The starting design was a 71-residue minibinder that laid three strands against a largely strand-built surface of its target, a YwpF-like protein.

Target sequence: MKTFKLKKLVVIEDVNDKQKRHKINLIDGLIINREDELNRWVIEAFVSSDYIDFFKRFESRESIQLEVKITKETNPPARFTTKMIGMNEMDDKMNVLFIGTIVDERLSDVENTLERLIKEGYKGDELLQQFKKSL

Starting binder sequence: NVRDYLVWVIVEFDDGRYYLFAIEARGRSEEEALSRVADRVRERVRSVVESFLEDEGLRVVKVYVNVFRLN

The two are predicted to dock like this:
């Protein structure tokens, strides 16, 4: 089992083919690689209890896309496909627990960029130019 | 009947900083799982408390212990 600092957490949801990105204001957090046969990771976020209604929206979701920065805020983001497995309140704070697997970042980054540009209305040569600028 | 658990510990200091750690545990219940790692948790908390007091002069205000079933 390897433990890392969770430095940034973004919850990503697809609503009507539009990607919504929710940056979470972390008090602190941990990412745990269980190093098991299933290659599962546990993502633990420690946040204000003001987030309780927000995270309750995700409690029953079959799949929750998370984008995180591990160890340092300057590190490249990593993406996980997860499910929420717990929430606990502690005074005016709470923690939230997700379990899941890492997504191939190279393919995911390309796919996400193209999808965003297409949703923004870029087509043909404009799409290609905008994609090249994002590199 | 035996489950995997994650014991999550949060140490709060008097300046508003936190130290977080987790230990995997196995047991037939939360109580059994926690009891199996209780000495490791206490030892780790003591080490953290002593280190922060000696190195930074910070006093512990609260310790939270949460147990999550993983399966």
């Amino acid at each position: 089992m390897k433990t890392f600092k969770l430095k940034k957490l973004v919850v990503i949801e697809d609503v009507n083919d539009k990607q919504k990105r929710h940056k979470i204001n972390l008090i602190d957090g941990l990412i745990i690689n269980r190093e098991d046969e299933l290659n599962r990771w546990v993502i633990e976020a420690f946040v204000s209890s003001d987030y309780i209604d927000f995270f309750k929206r995700f409690e029953s979701r079959e799949s929750i896309q998370l984008e995180v920065k591990i160890t340092k805020e300057t590190n490249p983001p990593a993406r996980f496909t997860t499910k929420m497995i717990g929430m606990n309140e502690m005074d005016d704070k709470m923690n939230v627990l997700f379990i899941g697997t890492i997504v191939d970042e190279r393919l995911s980054d390309v796919e996400n960029t193209l999808e965003r540009l297409i949703k923004e209305g870029y087509k043909g040569d404009e799409l290609l130019q905008q994609f090249k600028k994002s590199l | 009947n035996v489950r995997d658990y994650l014991v999550w510990v949060i140490v709060e200091f008097d300046d508003g900083r936190y130290y977080l750690f987790a230990i995997e545990a196995r047991g037939r219940s939360e109580e059994e799982a926690l009891s199996r790692v209780a000495d490791r948790v206490r030892e780790r908390v003591r080490s953290v408390v002593e280190s922060f007091l000696e190195d930074e002069g910070l006093r512990v205000v609260k310790v939270y212990v949460n147990v999550f079933r993983l399966n």

Every structure and binding outcome described here came from computation, not from experiment.

In the middle of the interface, binder L6, W8 and I10 covered target I32, E44, F46, M90 and L97. Binder Y18 and L20 lay along the target strand from I27 to L30, while binder Y64, N66 and F68 met the region around target N88, M90 and N95. Salt bridges sat at the edges, joining binder D4 and E24 to target R34, and binder K62 to target D91. Each trial was compared with the working design, meaning the best one up to that point.

## Trial 1: positions 11 and 70

With V to L at position 11 and L to E at position 70, binding was predicted to improve. In a binder loop, L70 had rested against target R34. E70 kept that contact, added a salt bridge to the same arginine and reached target I99, while binder D4 switched its salt bridge to target R40. Position 11 had no steady target contact in either form, but an indirect contribution could not be excluded. Both substitutions entered the working design.

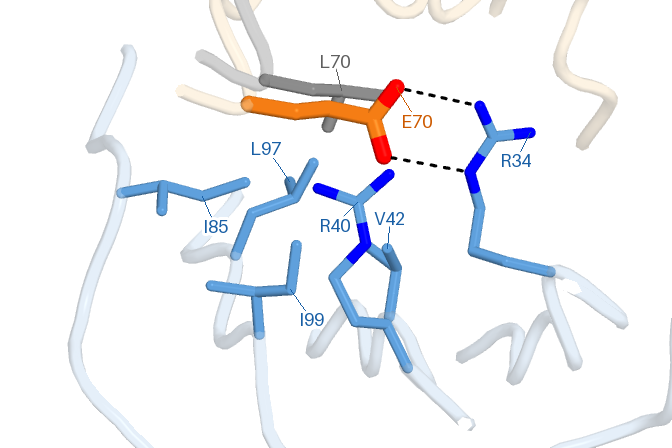
L to E at position 70, with the old side chain in gray, the new one in orange, and target residues including R34, R40 and I99 in blue. The close-ups each come from a single predicted structure, whose polar contacts are dashed; the description keeps to bonds found in a majority of the models.

## Trial 2: positions 18 and 24

For Y to W at position 18 and E to F at position 24, the prediction was much weaker binding. On the binder's second strand, Y18 had touched target I27, F46 and K93, with a hydrogen bond to the lysine, and E24 had paired with target R34. The variant could not be placed reliably on the target, so there were no new contacts to explain the loss. Neither substitution was kept.

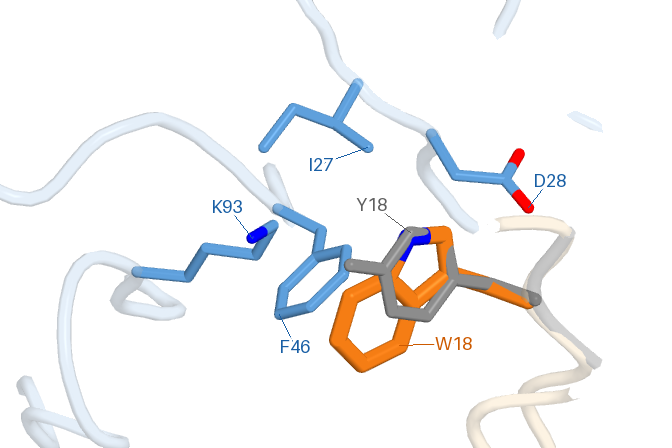
Y to W at position 18, beside target I27, F46 and K93.

## Trial 3: positions 10 and 69

I to R at position 10 and R to N at position 69 brought predicted binding down. On the first strand, binder I10 had lain against target F46 and M90. R10 retained F46 and formed salt bridges with target D28 and E44, but binder W8 lost its hydrogen bond to E44, and binder L20 lost target D28. Position 69 only grazed target I85 either way. The new charge pairs may not have repaid the cost of fitting a long, charged side chain among hydrophobic neighbours. The working design stayed as it was.

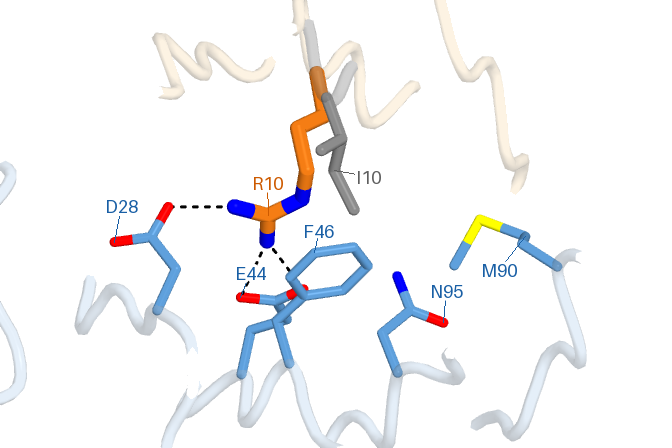
I to R at position 10, among target D28, E44, F46 and M90.

## Trial 4: positions 24 and 66

E to K at position 24 and N to T at position 66 were expected to make the binder less potent. On the third strand, T66 preserved the asparagine's contact with target N88 and hydrogen bond to target N95. Binder K24, however, replaced a salt bridge to target R34 with a nearby positive charge, and binder D4 lost its pairing with target R40. Repulsion seemed the likelier cause, although the pair did not isolate it. Both substitutions were dropped.

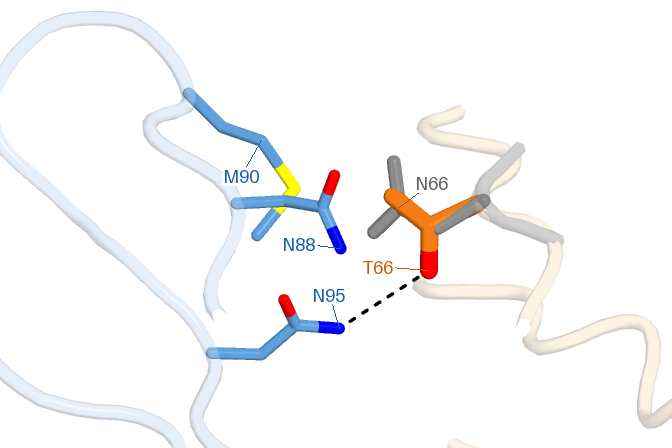
N to T at position 66, near target N88, M90 and N95.

## Trial 5: positions 10 and 53

The variant with I to A at position 10 and L to A at position 53 showed better predicted binding. A10 gave up the contacts with target F46 and M90. Binder W8 took over both and gained target N95, leaving target L30, I32 and V42. Shrinking one side chain may thus have let its larger neighbour settle more favourably. Position 53, in the binder's helix, made no steady target contact, and its share was unknown. Both substitutions were carried forward.

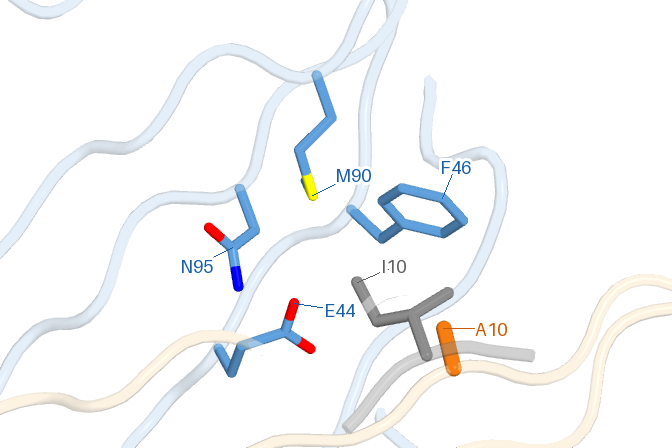
I to A at position 10, with target E44, F46, M90 and N95.

## Trial 6: positions 24 and 68

When E to M at position 24 and F to I at position 68 were introduced, predicted binding stayed about the same. M24 lost the salt bridge but lay against target M1 and R34, whose long side chain offers nonpolar surface as well as charge. Binder I68 kept target L97 and exchanged target G86, N88 and N95 for I85. The new packing may have offset what was lost. The working design was retained.

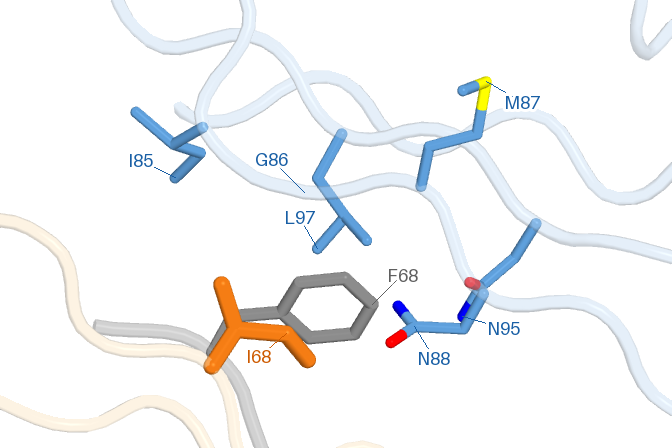
F to I at position 68, beside target I85, G86, N88, N95 and L97.

## Trial 7: positions 22 and 71

For A to Y at position 22 and N to E at position 71, the computed result was far weaker binding. Binder A22 had only brushed target M1, L30 and I32, whereas Y22 pressed against target M1, T3 and I32. Binder E71 gained a salt bridge to target R40, while neighbouring E70 lost its packing against target R34. These mostly added contacts did not explain so large a drop, though crowding by the tyrosine was one possibility. Neither substitution was kept.

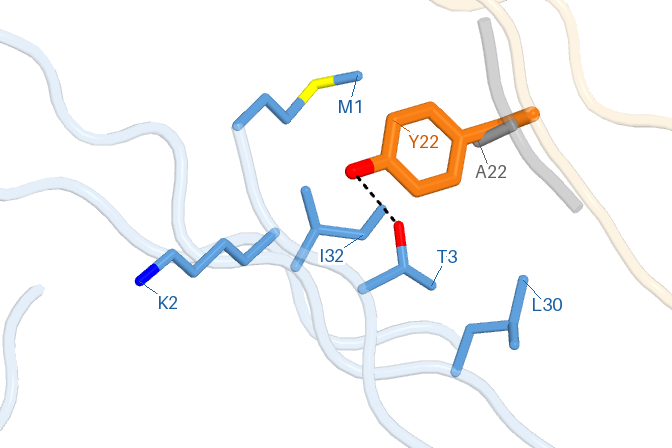
A to Y at position 22, near target M1, T3, L30 and I32.

## Trial 8: positions 6 and 70

L to E at position 6 and E to V at position 70 sent predicted binding sharply down. Binder L6 had made a hydrophobic contact with target V42, and E6 instead put a negative charge close to target E44. Binder V70 still touched target R34 but could not form a salt bridge. Placing one acid beside another, in a spot suited to leucine, was plausibly the larger cost. The pair was set aside.

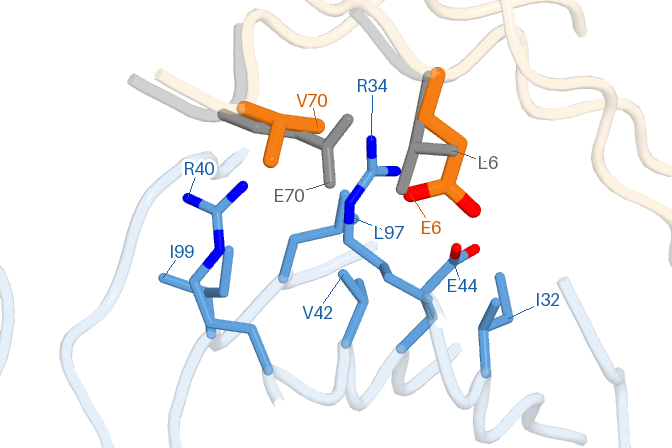
L to E at position 6 and E to V at position 70, with target R34, V42 and E44.

## Trial 9: positions 6 and 12

L to V at position 6 and E to P at position 12 were predicted to leave the binder far less potent. Binder L6 had touched target V42, while E12 had no steady partner on the target. No dependable bound arrangement emerged for the variant. Proline lacks the backbone hydrogen used in strand pairing and may have disturbed the first strand, although valine's shorter reach could also have mattered. The working design was unchanged.

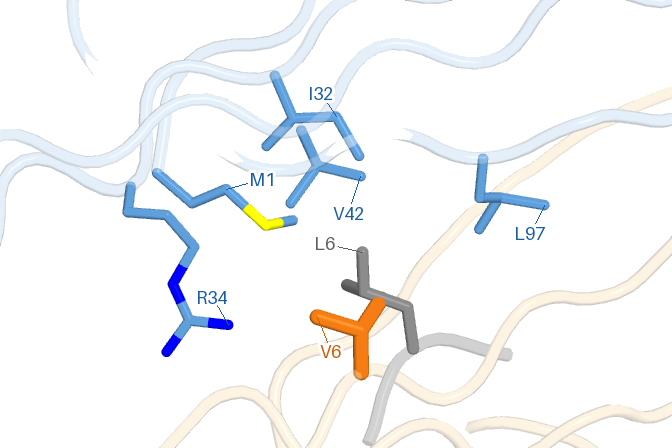
L to V at position 6, among target I32, V42 and L97.

## Trial 10: positions 18 and 20

The variant with Y to A at position 18 and L to F at position 20 showed much poorer modelled binding. Binder Y18 had covered target I27, F46 and K93, and binder L20 had fitted against target D28, G29, L30 and F46. The variant's placement was uncertain. Alanine removed a broad aromatic surface, and phenylalanine may have been too bulky for the leucine's site, but their effects could not be separated. Both were discarded.

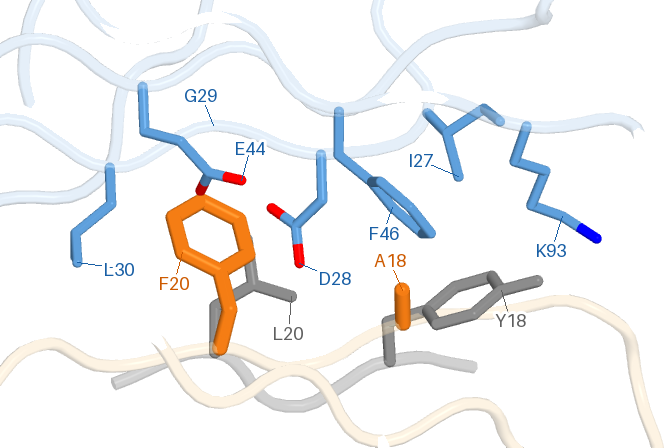
Y to A at position 18 and L to F at position 20, with target I27, G29, L30, F46 and K93.

## Trial 11: positions 12 and 68

With E to D at position 12 and F to A at position 68, binding was predicted to weaken. Position 12 still made no steady target contact. Binder F68 had spanned target G86, N88, N95 and L97, whereas A68 scarcely reached target I85 and L97. Binder W8 also shifted back toward target L30, I32 and V42, losing F46, M90 and its hydrogen bond to E44. Together with trial 6, this suggested that position 68 needed hydrophobic bulk. Neither substitution was adopted.

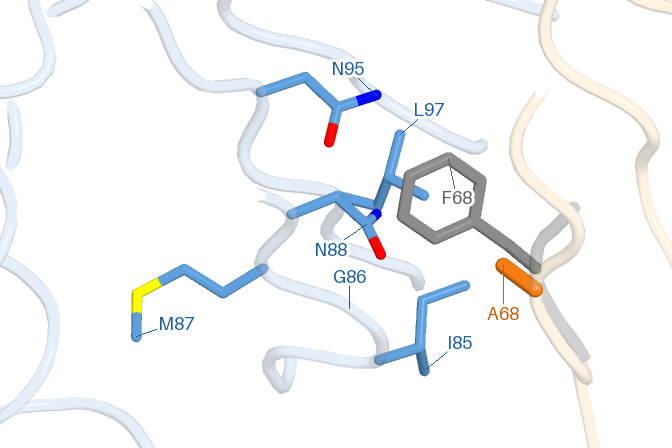
F to A at position 68, beside target I85, N88, N95 and L97.

## Trial 12: positions 20 and 70

For L to Y at position 20 and E to K at position 70, the prediction was a large loss of binding. The variant had no trustworthy placement, so any explanation rested on the old contacts. Tyrosine may have overfilled the space where binder L20 met target D28, G29, L30 and F46. Lysine reversed the charge that had paired with target R34. The working design stood.

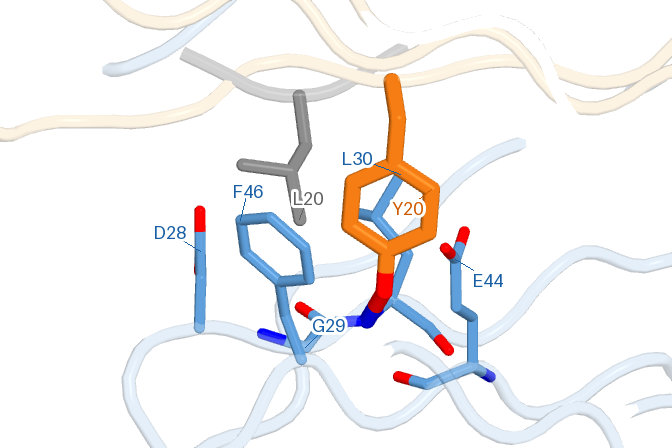
L to Y at position 20, near target D28, G29, L30 and F46.

## Trial 13: positions 20 and 21

L to Y at position 20 and F to I at position 21 took predicted binding far down. Binder F21 had only skimmed target L30, and again no reliable complex emerged. All three variants with an aromatic residue at position 20 had now fared very poorly, suggesting limited room against the target backbone around G29. Each carried a second substitution, however, so this remained an inference. The pair was not kept.

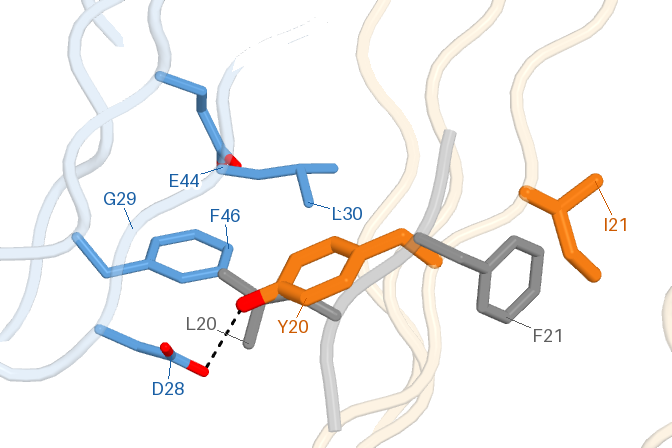
L to Y at position 20 and F to I at position 21, with target D28, G29, L30 and F46.

## Trial 14: positions 62 and 70

K to R at position 62 and E to L at position 70 were expected to make the binder more potent. On the third strand, R62 maintained the salt bridge to target D91. Position 70 returned to its starting leucine, touching target R34 without a charge pair, while binder D4 regained its salt bridge to that arginine. Binder L6 moved from target V42 to I32. D4 may have made an acid at position 70 dispensable, and arginine may have suited target D91 better, but neither substitution could be credited alone. Both joined the working design.

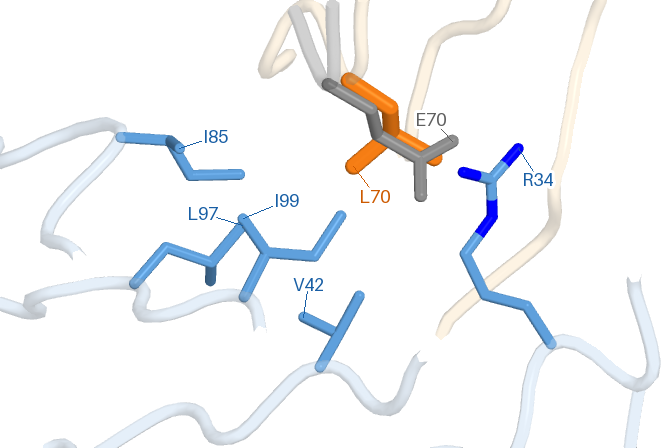
E to L at position 70, near target R34, V42 and I99.

## Trial 15: positions 8 and 24

The variant with W to S at position 8 and E to K at position 24 showed poorer predicted binding. Binder S8 formed hydrogen bonds to target E44 and N95 but lacked the tryptophan's packing across target E44, F46, M90 and N95. Binder K24 touched target M1 and gave up the salt bridge to target R34. Binder L20 also lost target F46, and binder N66 its hydrogen bond to target N95. Either the missing ring or the reversed charge could have been responsible. Both were left behind.

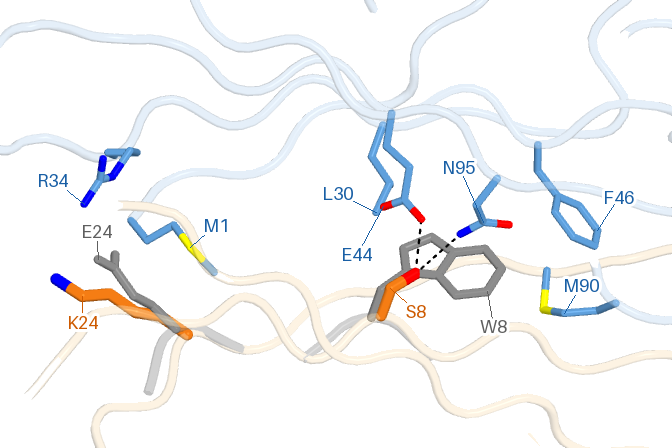
W to S at position 8 and E to K at position 24, with target M1, R34, E44, F46 and N95.

## Trial 16: positions 18 and 24

When Y to W at position 18 and E to I at position 24 were introduced, predicted binding was about level. W18 covered target I27, F46 and K93 as tyrosine had, and I24 traded the salt bridge for packing against target M1 and R34. At target D91, a hydrogen bond from binder Y64 replaced the salt bridge from binder R62. The tolerance of W18 here cast suspicion on F24 in trial 2, although the working design had changed in between. Neither substitution was carried forward.

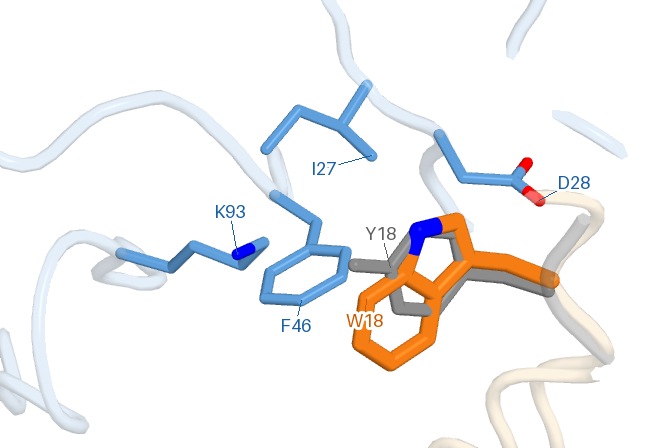
Y to W at position 18, with target I27, D28, F46 and K93.

## The final design

The best design overall came from trial 14, and its predicted binding was far better than that of the start.

Final binder sequence: NVRDYLVWVALEFDDGRYYLFAIEARGRSEEEALSRVADRVRERVRSVVESFAEDEGLRVVRVYVNVFRLN

It carried I to A at position 10, V to L at position 11, L to A at position 53 and K to R at position 62. Its interface was modelled with confidence.

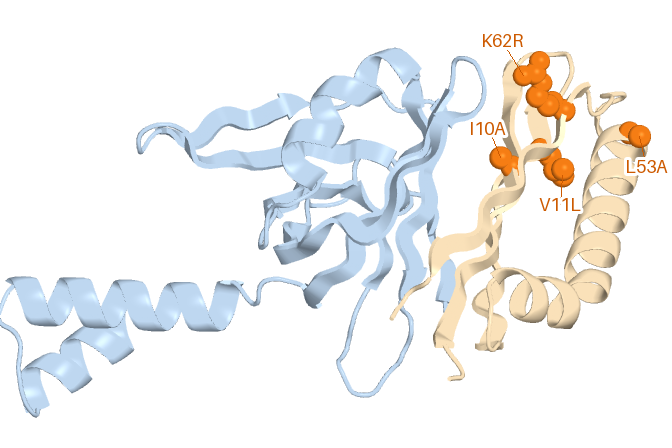
The whole final complex, with the target in pale blue, the binder in pale orange and side chains that differ from the start as orange spheres.

## What the target wanted

The predictions favoured a hydrophobic centre around target F46 and M90, covered by binder W8 and Y64, with a small residue at position 10 apparently leaving room for the tryptophan. Around it, they favoured leucine at binder positions 6 and 20, an aromatic residue at 18, a substantial hydrophobic residue such as F or I at 68, and a side chain at 66 able to hydrogen-bond to target N95.

At the edges, the best model paired a positive residue at binder position 62 with target D91, and binder D4 and E24 with target R34. Position 24 also appeared to accept M or I, and both E and L at position 70 featured in improved designs.

Because substitutions came in pairs, the warnings were inferences. The predictions argued against an acid at binder position 6, arginine at 10, lysine near target R34, aromatic bulk at 20, 22 or 24, proline in the first strand, and small replacements for the large side chains at 8, 18 and 68.